Researcher: What is the target, and where is its site?

Modeller: It is the ferredoxin subunit of a non-heme iron oxygenase from a Candidatus Bathyarchaeota archaeon. The site is mostly loops, with several acidic side chains.

Researcher: The target sequence is: MDAGVSLESGLIRVADTSEIAVGKTKKVTAGDIEVLVANVDGNFYALDSLCTHYGGDLSEGKLEGNILTCPIHGAKFDVTNGNVVSPPTEPLDRPEIENLPTYPLKIENHGIFIKIL

The starting antibody Fv is: VH: EVQLQESGPSLVKPSQTLSLTCSVTGDSISRGFLSWIRKFPGNKLEYMGYIGRKGRTYYHPSLKSRISITRDTSKNQYYLQLNSVTTEDTATYYCARGMLKYWGQGTSVTVSS VL: DIVLTQSPATLSVTPGDSVSLSCRASQSVANILHWYQQKSHESPRLLIKYASTLNSGIPSRFSGSGSGTDFTLSINSVETEDFGMYFCQQMYYSAQTFGGGTKLEIK

The two are predicted to dock like this:
């Protein structure tokens, strides 16, 4: 049995690594949810595609290094771990924000696999 | 694909409470945001409020004293409650998700004695 | 509340005409301005997000432009299925608001 090729239960193939260039993101569908996959210097990370502030679509945000900026009100997240780096800049009356949910990700034979918990 | 459907009474008397349900299929509501919007006669749209991932709510200030948005994740449903209605609350009510990308079909509510 | 003023209120055109619809905000909403179409007896449909980004599945004859306070929705060569109401919406502020709408109707 080839241990390097075994599929774990709950893994869903969502993309090929060639579909996501360094410094880019792609929104993909995994089961019933939309997930954002980011390529940071050749390392891939999977996060919820919705900003935890107002549900902004993070696939339309700007990725600079490992920092993703929500396009709605400018909240910033570290895509490598989902942590909030900077709160939203607007509107000031709704500053609450949470870390992004993240998903286990595995690369096999140029395939990107995500486990939905 | 995410689908939303509003349900509830089509006729409510003044001073009563309007209660509507938004049923969601194609996604779990535990991770999402949901908004309620209404369209008045004359085609004016009003954003009423939202409920977020942890059940936190925002209500439009003009409605804040009368509105409640809740959810039941086990039924995959959201609820709108609007107290003390008047004829000015006659509208088509929509639920919407994904920054208003996914909309329900709408449910028409008339407030009349 | 941010007031969004749409003009004209009604626009009568023949299929094949190209049109522009205006949305003007009472104060800046940056590019956090979206456009919706609503036909009779249907739910609103998202056309343009963030002032200029075409939503998935929307025909390329639709486009949006502007930022700050002045925004335009353009339809290049109107088709018969395009008649209906058009609304702009801002979500830059917590108190989200919609414009009063433009009715696009057949001449």
């Amino acid at each position: 049995m080839d241990a390097g090729v075994s599929l774990e239960s709950g893994l869903i193939r969502v993309a090929d690594t060639s579909e996501i260039a360094v410094g880019k993101t792609k929104k993909v569908t995994a089961g019933d949810i939309e997930v954002l996959v980011a390529n940071v210097d050749g390392n891939f990370y999977a996060l919820d595609s919705l900003c935890t502030h107002y549900g902004g679509d993070l696939s339309e945000g700007k990725l600079e290094g490992n920092i993703l900026t929500c396009p709605i009100h400018g909240a910033k997240f570290d895509v490598t771990n989902g942590n909030v780096v900077s709160p939203p800049t607007e509107p000031l009356d709704r500053p609450e924000i949470e870390n992004l949910p993240t998903y286990p990700l595995k690369i096999e034979n140029h395939g990107i696999f995500i486990k939905i918990l | 694909e995410v689908q939303l459907q509003e349900s509830g009474p089509s006729l409510v008397k003044p001073s009563q409470t309007l209660s509507l349900t938004c049923s969601v299929t194609g996604d779990s509501i535990s991770r999402g945001f949901l908004s309620w919007i209404r369209k008045f006669p004359g085609n004016k749209l009003e954003y009423m409020g939202y409920i977020g991932r942890k059940g936190r709510t925002y209500y439009h200030p003009s409605l804040k004293s009368r509105i409640s948005i809740t959810r039941d994740t086990s039924k995959n449903q959201y609820y709108l409650q609007l107290n003390s209605v008047t004829t000015e609350d006659t509208a088509t009510y929509y639920c919407a998700r994904g920054m208003l990308k996914y909309w329900g079909q709408g449910t028409s509510v008339t407030v009349s004695s | 509340d941010i007031v969004l003023t749409q003009s004209p209120a009604t626009l009568s055109v023949t299929p094949g005409d190209s049109v522009s619809l205006s949305c003007r905000a009472s104060q800046s909403v940056a590019n956090i301005l979206h456009w919706y179409q609503q036909k009779s007896h249907e739910s609103p449909r998202l056309l343009i997000k963030y002032a200029s980004t075409l939503n998935s599945g929307i025909p390329s004859r639709f486009s949006g432009s502007g930022s700050g306070t002045d925004f335009t929705l353009s339809i290049n060569s109107v088709e018969t299925e395009d008649f209906g109401m058009y609304f702009c919406q801002q979500m830059y502020y917590s108190a989200q608001t919609f414009g009063g709408g433009t009715k696009l109707e057949i001449k």

Modeller: All structures here are computed, so every effect on binding is a prediction rather than a measurement. Numbering is sequential along each chain. Binder residues are marked HC (heavy chain) or LC (light chain); unmarked ones are the target's. The baseline is the best design so far.

Researcher: Take M to Y at HC position 99 with Y to N at LC position 92. The methionine touches G55, G56 and I72; the tyrosine touches E90 and makes a backbone hydrogen bond to H73.

Modeller: The pair is predicted to be damaging. No reliable pose emerges, so contacts cannot explain why.

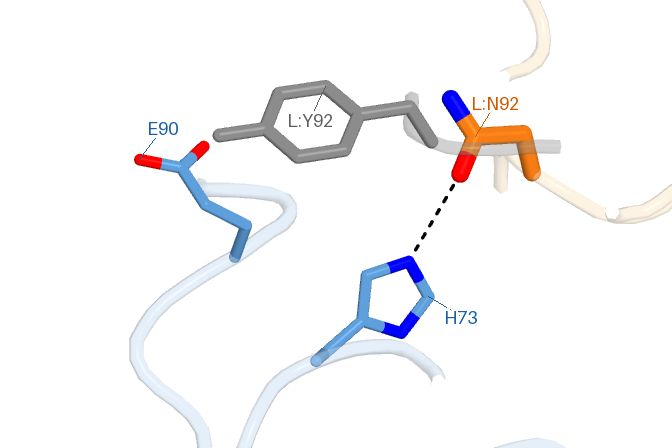
Y to N at LC position 92 near H73 and E90, with old side chains gray, new orange and target residues blue. Each close-up shows one of several predicted models, with close polar atoms joined by dashes; the description keeps to bonds found in a majority of the models.

Researcher: What about R to I at HC position 31 and F to T at HC position 33? The arginine meets I33; the ring covers T52 through G55.

Modeller: The prediction is damaging, again with an uncertain pose. Losing the ring's surface may contribute.

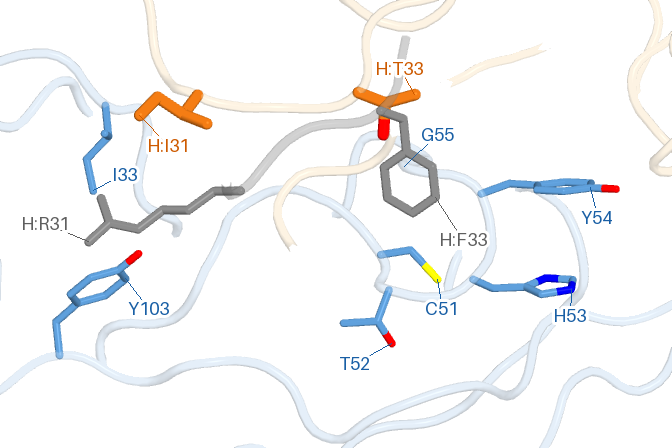
The HC position 31 and 33 mutations near I33 and Y54.

Researcher: And D to L at HC position 27, which grazes D32 and I33?

Modeller: That is predicted to be strongly advantageous and becomes the baseline. Leucine packs against I33 and E34, and HC S28 gains a backbone hydrogen bond with D32. Replacing a negative charge beside two acids with a hydrophobic group probably lets CDR-H1 settle.

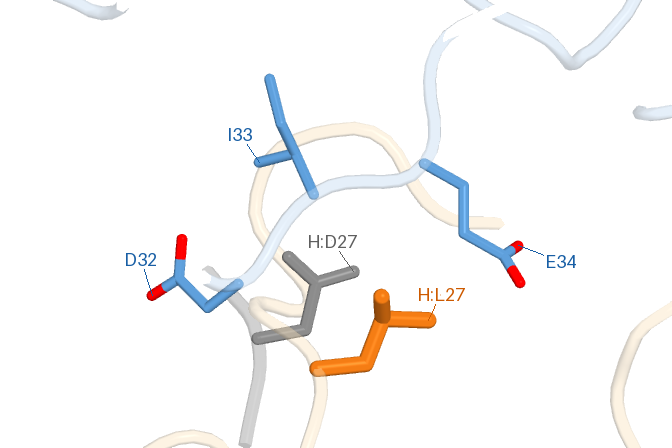
D to L at HC position 27 beside D32, I33 and E34.

Researcher: Consider G to R at HC position 32, which brushes L50, with Y to A at LC position 93, which rests on P91.

Modeller: Together they are predicted to be damaging. Arginine pairs with E34, but alanine hardly reaches P91 and HC R31 loses a salt bridge to D48. The losses may outweigh the gain.

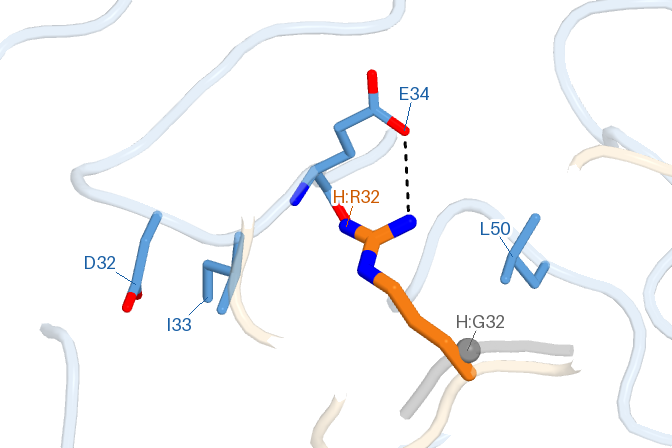
G to R at HC position 32 near E34 and L50.

Researcher: How do M to P at LC position 91 and S to Y at LC position 94 fare? The methionine's backbone bonds to H73; the serine hydrogen-bonds to Y54.

Modeller: They are predicted to be advantageous and carry forward. Proline loses the bond, but tyrosine spreads across Y54, D93 and R94, and HC R53 pairs with E98. Broader CDR-L3 packing plausibly compensates.

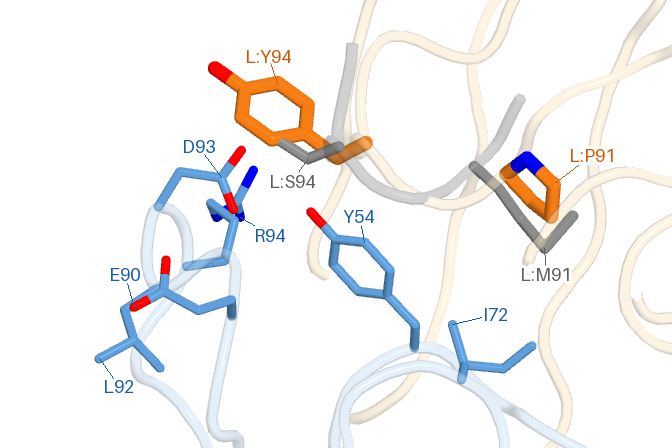
The LC position 91 and 94 mutations near Y54, I72 and R94.

Researcher: Next is F to L at HC position 33, against H53 through G55, with Y to F at LC position 50, which contacts P71 and I72 and hydrogen-bonds to E60.

Modeller: This design is predicted to be damaging. Leucine only skims Y54 and G55, while phenylalanine keeps its packing but lacks the hydroxyl for E60. Either loss could matter.

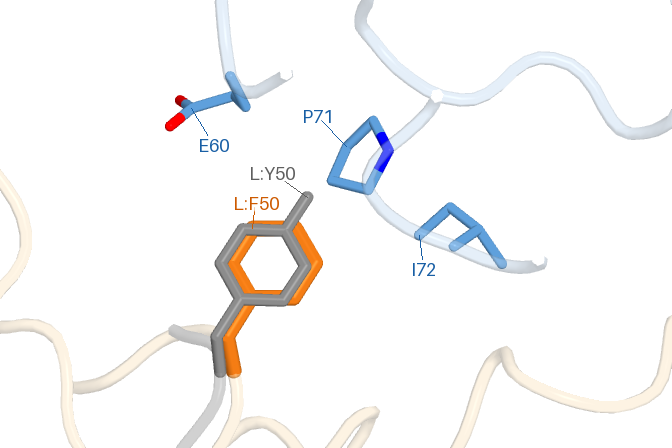
Y to F at LC position 50 beside E60, P71 and I72.

Researcher: What of G to S at HC position 26, just reaching D32, and Y to A at LC position 92, lying against H73, E90 and P91?

Modeller: A damaging effect is predicted. Serine adds no contact, and alanine keeps only the backbone bond to H73, suggesting the ring's packing matters.

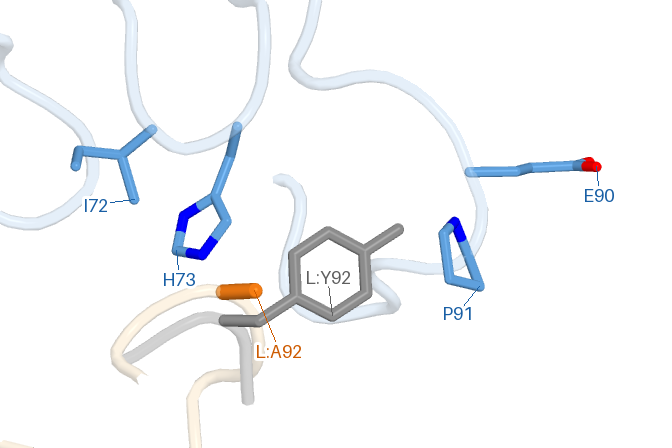
Y to A at LC position 92 near H73, E90 and P91.

Researcher: Take T to I at HC position 57, whose backbone bonds to R94, and P to R at LC position 91, lightly touching I72 and H73.

Modeller: These are predicted to be damaging. Isoleucine loses touch, arginine finds no acidic partner, and HC R53 releases E98. Polar contacts seem to go unreplaced.

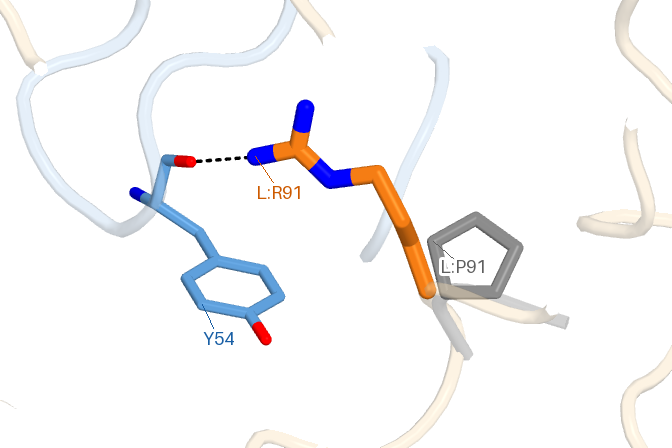
P to R at LC position 91 near Y54.

Researcher: And Y to D at LC position 92 with Y to S at LC position 94? The first covers H73, E90 and P91, the second Y54, D93 and R94.

Modeller: Damaging is the prediction. Both replacements make only glancing contact, and the H73 bond disappears. They probably offer too little surface.

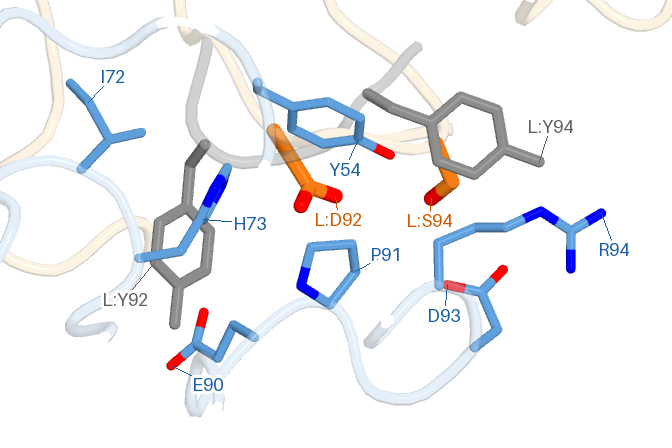
The LC position 92 and 94 mutations near H73, E90 and R94.

Researcher: This design has S to A at HC position 28, F to W at HC position 33, K to Y at HC position 54 and Y to V at LC position 50. The originals respectively touch D32, cover H53 through G55, pair with E98, and contact E60, P71 and I72.

Modeller: It is predicted to be severely damaging. Alanine and tryptophan preserve their contacts, but tyrosine gives up the E98 salt bridge and valine holds only I72. Abandoning two glutamates is a likely cause.

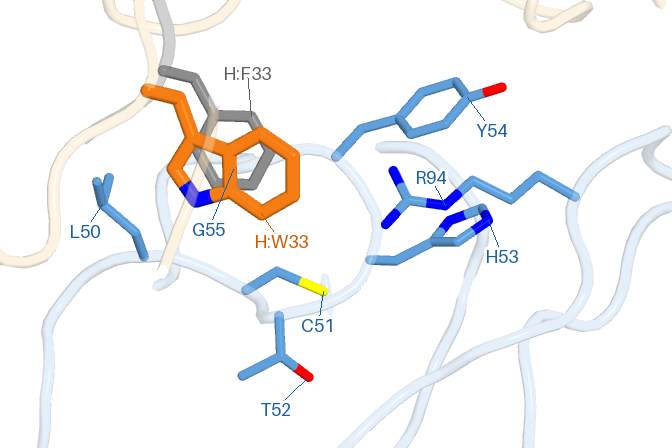
F to W at HC position 33 beside T52 through G55.

Researcher: What about A to G at LC position 30 and Q to D at LC position 96, neither in steady contact?

Modeller: The pair is predicted to be advantageous and enters the baseline. Glycine stays clear, while aspartate hydrogen-bonds to Y54 and forms a salt bridge with R94. HC Y47 also bonds to Y54. This polar network probably helps, though neither mutation is isolated.

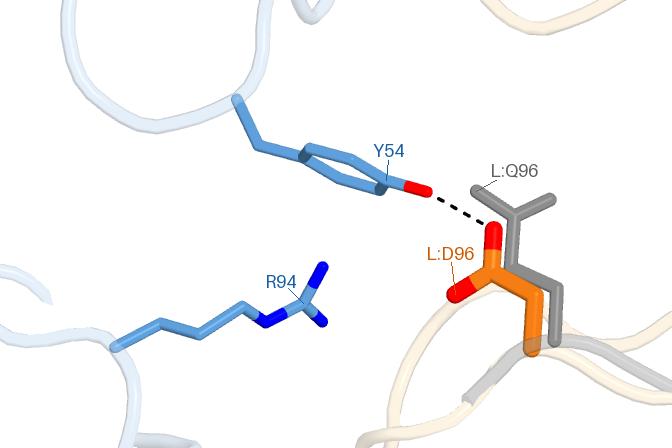
Q to D at LC position 96 beside Y54 and R94.

Researcher: Consider L to D at HC position 27, against I33 and E34, with P to F at LC position 91, grazing Y54, I72, H73 and R94.

Modeller: The predicted effect is very damaging. Phenylalanine reaches I72 as HC M99 loses it, and aspartate makes little contact. Restoring that acid is the likelier cause, given the earlier single mutation.

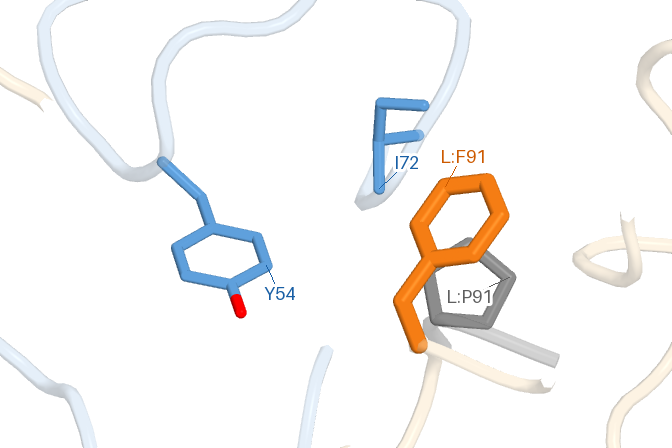
P to F at LC position 91 near Y54 and I72.

Researcher: Now P to F at LC position 91 comes with Y to F at LC position 94, which touches D93 and R94, plus S to T at HC position 30 and G to D at HC position 55, both without steady contacts.

Modeller: The combination is predicted to be advantageous and becomes the baseline. LC F91 packs against I72, LC F94 against R94, and HC Y50 bonds to R94. The HC replacements stay clear. Aromatic packing may help, but credit cannot be assigned.

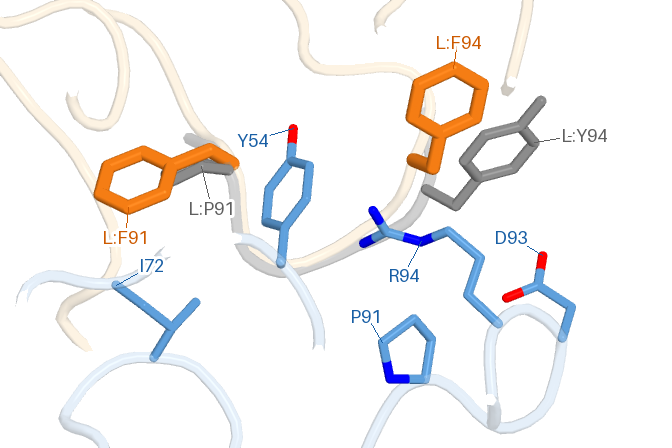
The LC position 91 and 94 phenylalanine mutations near I72 and R94.

Researcher: How about K to F at HC position 101, without steady contact, and I to L at LC position 32, against I72?

Modeller: They are predicted to be damaging. Phenylalanine skims E60 and leucine retains I72, so contacts leave this unexplained.

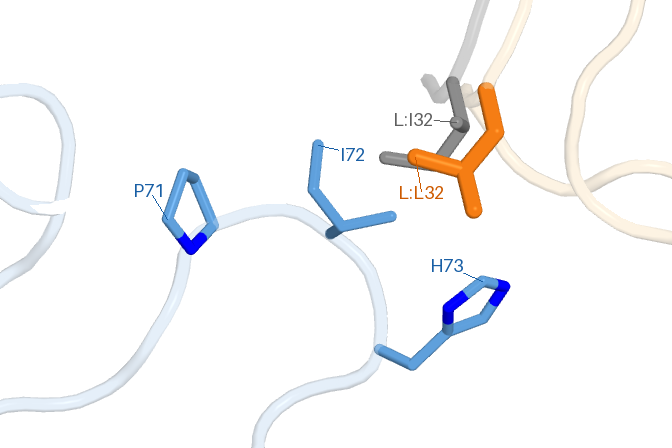
I to L at LC position 32 near I72.

Researcher: And G to R at HC position 32 alone, where glycine brushes L50?

Modeller: It is predicted to be tolerated, leaving the baseline unchanged. Arginine pairs with E34 and meets L50 without net benefit. That points toward the alanine at LC position 93 in the earlier pairing, although the baseline differs.

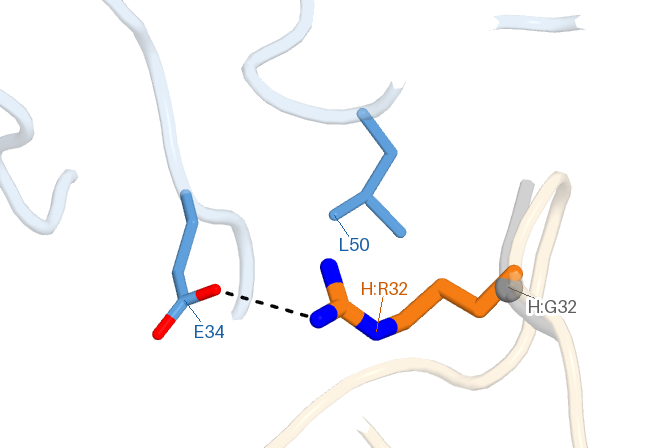
G to R at HC position 32 beside E34 and L50.

Researcher: Take K to A at HC position 54, against E98, and Y to T at LC position 92, against H73 and E90.

Modeller: Both together are predicted to be damaging. Alanine scarcely reaches E98 and threonine retains only the backbone bond to H73. Both may be too short.

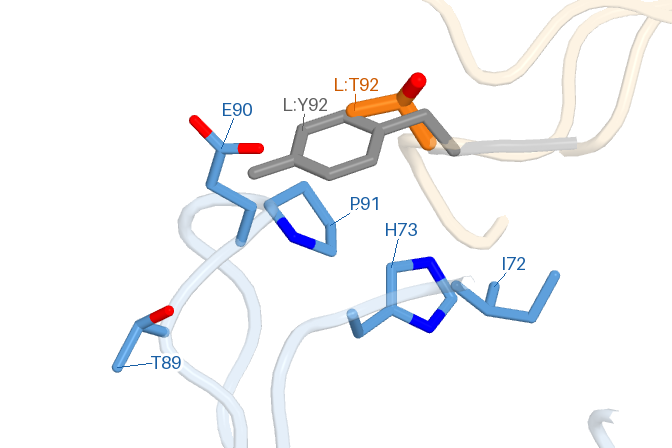
Y to T at LC position 92 near H73 and E90.

Researcher: What of L to D at HC position 27, on I33 and E34, with Y to H at LC position 92, on H73 and E90?

Modeller: Predictions make this heavily damaging. Histidine keeps the H73 bond and touches P91, but aspartate loses its packing and HC S28 releases D32. Charge repulsion again seems likely.

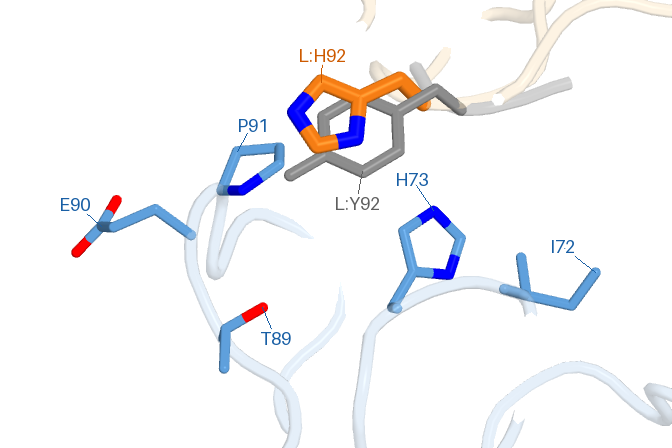
Y to H at LC position 92 near H73 and P91.

Researcher: And F to L alone at HC position 33, covering T52 through G55?

Modeller: That is predicted to be damaging. Leucine holds only Y54, and HC Y47 loses its bond there. The flat ring apparently fits this loop better.

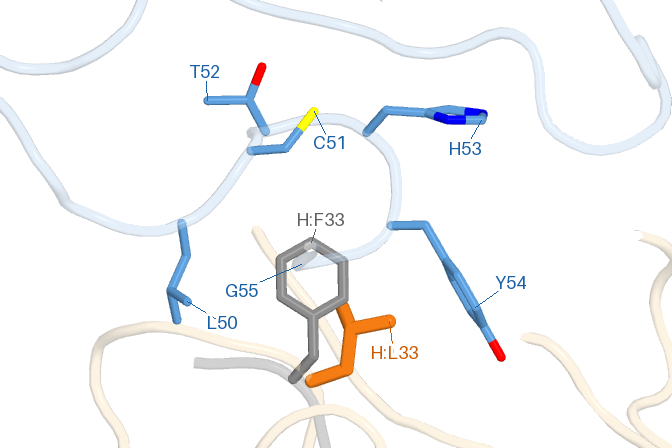
F to L at HC position 33 beside T52 through G55.

Researcher: Which design is best overall?

Modeller: The standing baseline, predicted to be strongly advantageous over the start, with a confidently modelled interface. It carries HC L27, T30 and D55, and LC G30, F91, F94 and D96.

Its sequence is: VH: EVQLQESGPSLVKPSQTLSLTCSVTGLSITRGFLSWIRKFPGNKLEYMGYIGRKDRTYYHPSLKSRISITRDTSKNQYYLQLNSVTTEDTATYYCARGMLKYWGQGTSVTVSS VL: DIVLTQSPATLSVTPGDSVSLSCRASQSVGNILHWYQQKSHESPRLLIKYASTLNSGIPSRFSGSGSGTDFTLSINSVETEDFGMYFCQQFYYFADTFGGGTKLEIK

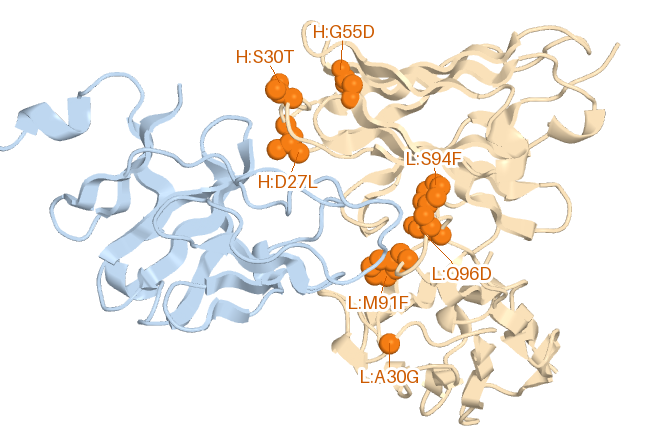
The final complex, target pale blue and binder pale orange, with changed side chains as orange spheres.

Researcher: What does this target want from a binder?

Modeller: The predictions most clearly favor leucine at HC position 27 against I33 and E34, and phenylalanine at HC position 33 across T52 through G55. With less certainty, since these changed in groups, they favor tyrosine at LC positions 50 and 92, aromatics at LC positions 91 and 94, aspartate at LC position 96 for Y54, and lysine at HC position 54 near E98. They argue against an acid beside D32 and E34, shrinking the contacting rings, and assuming an extra salt bridge will help.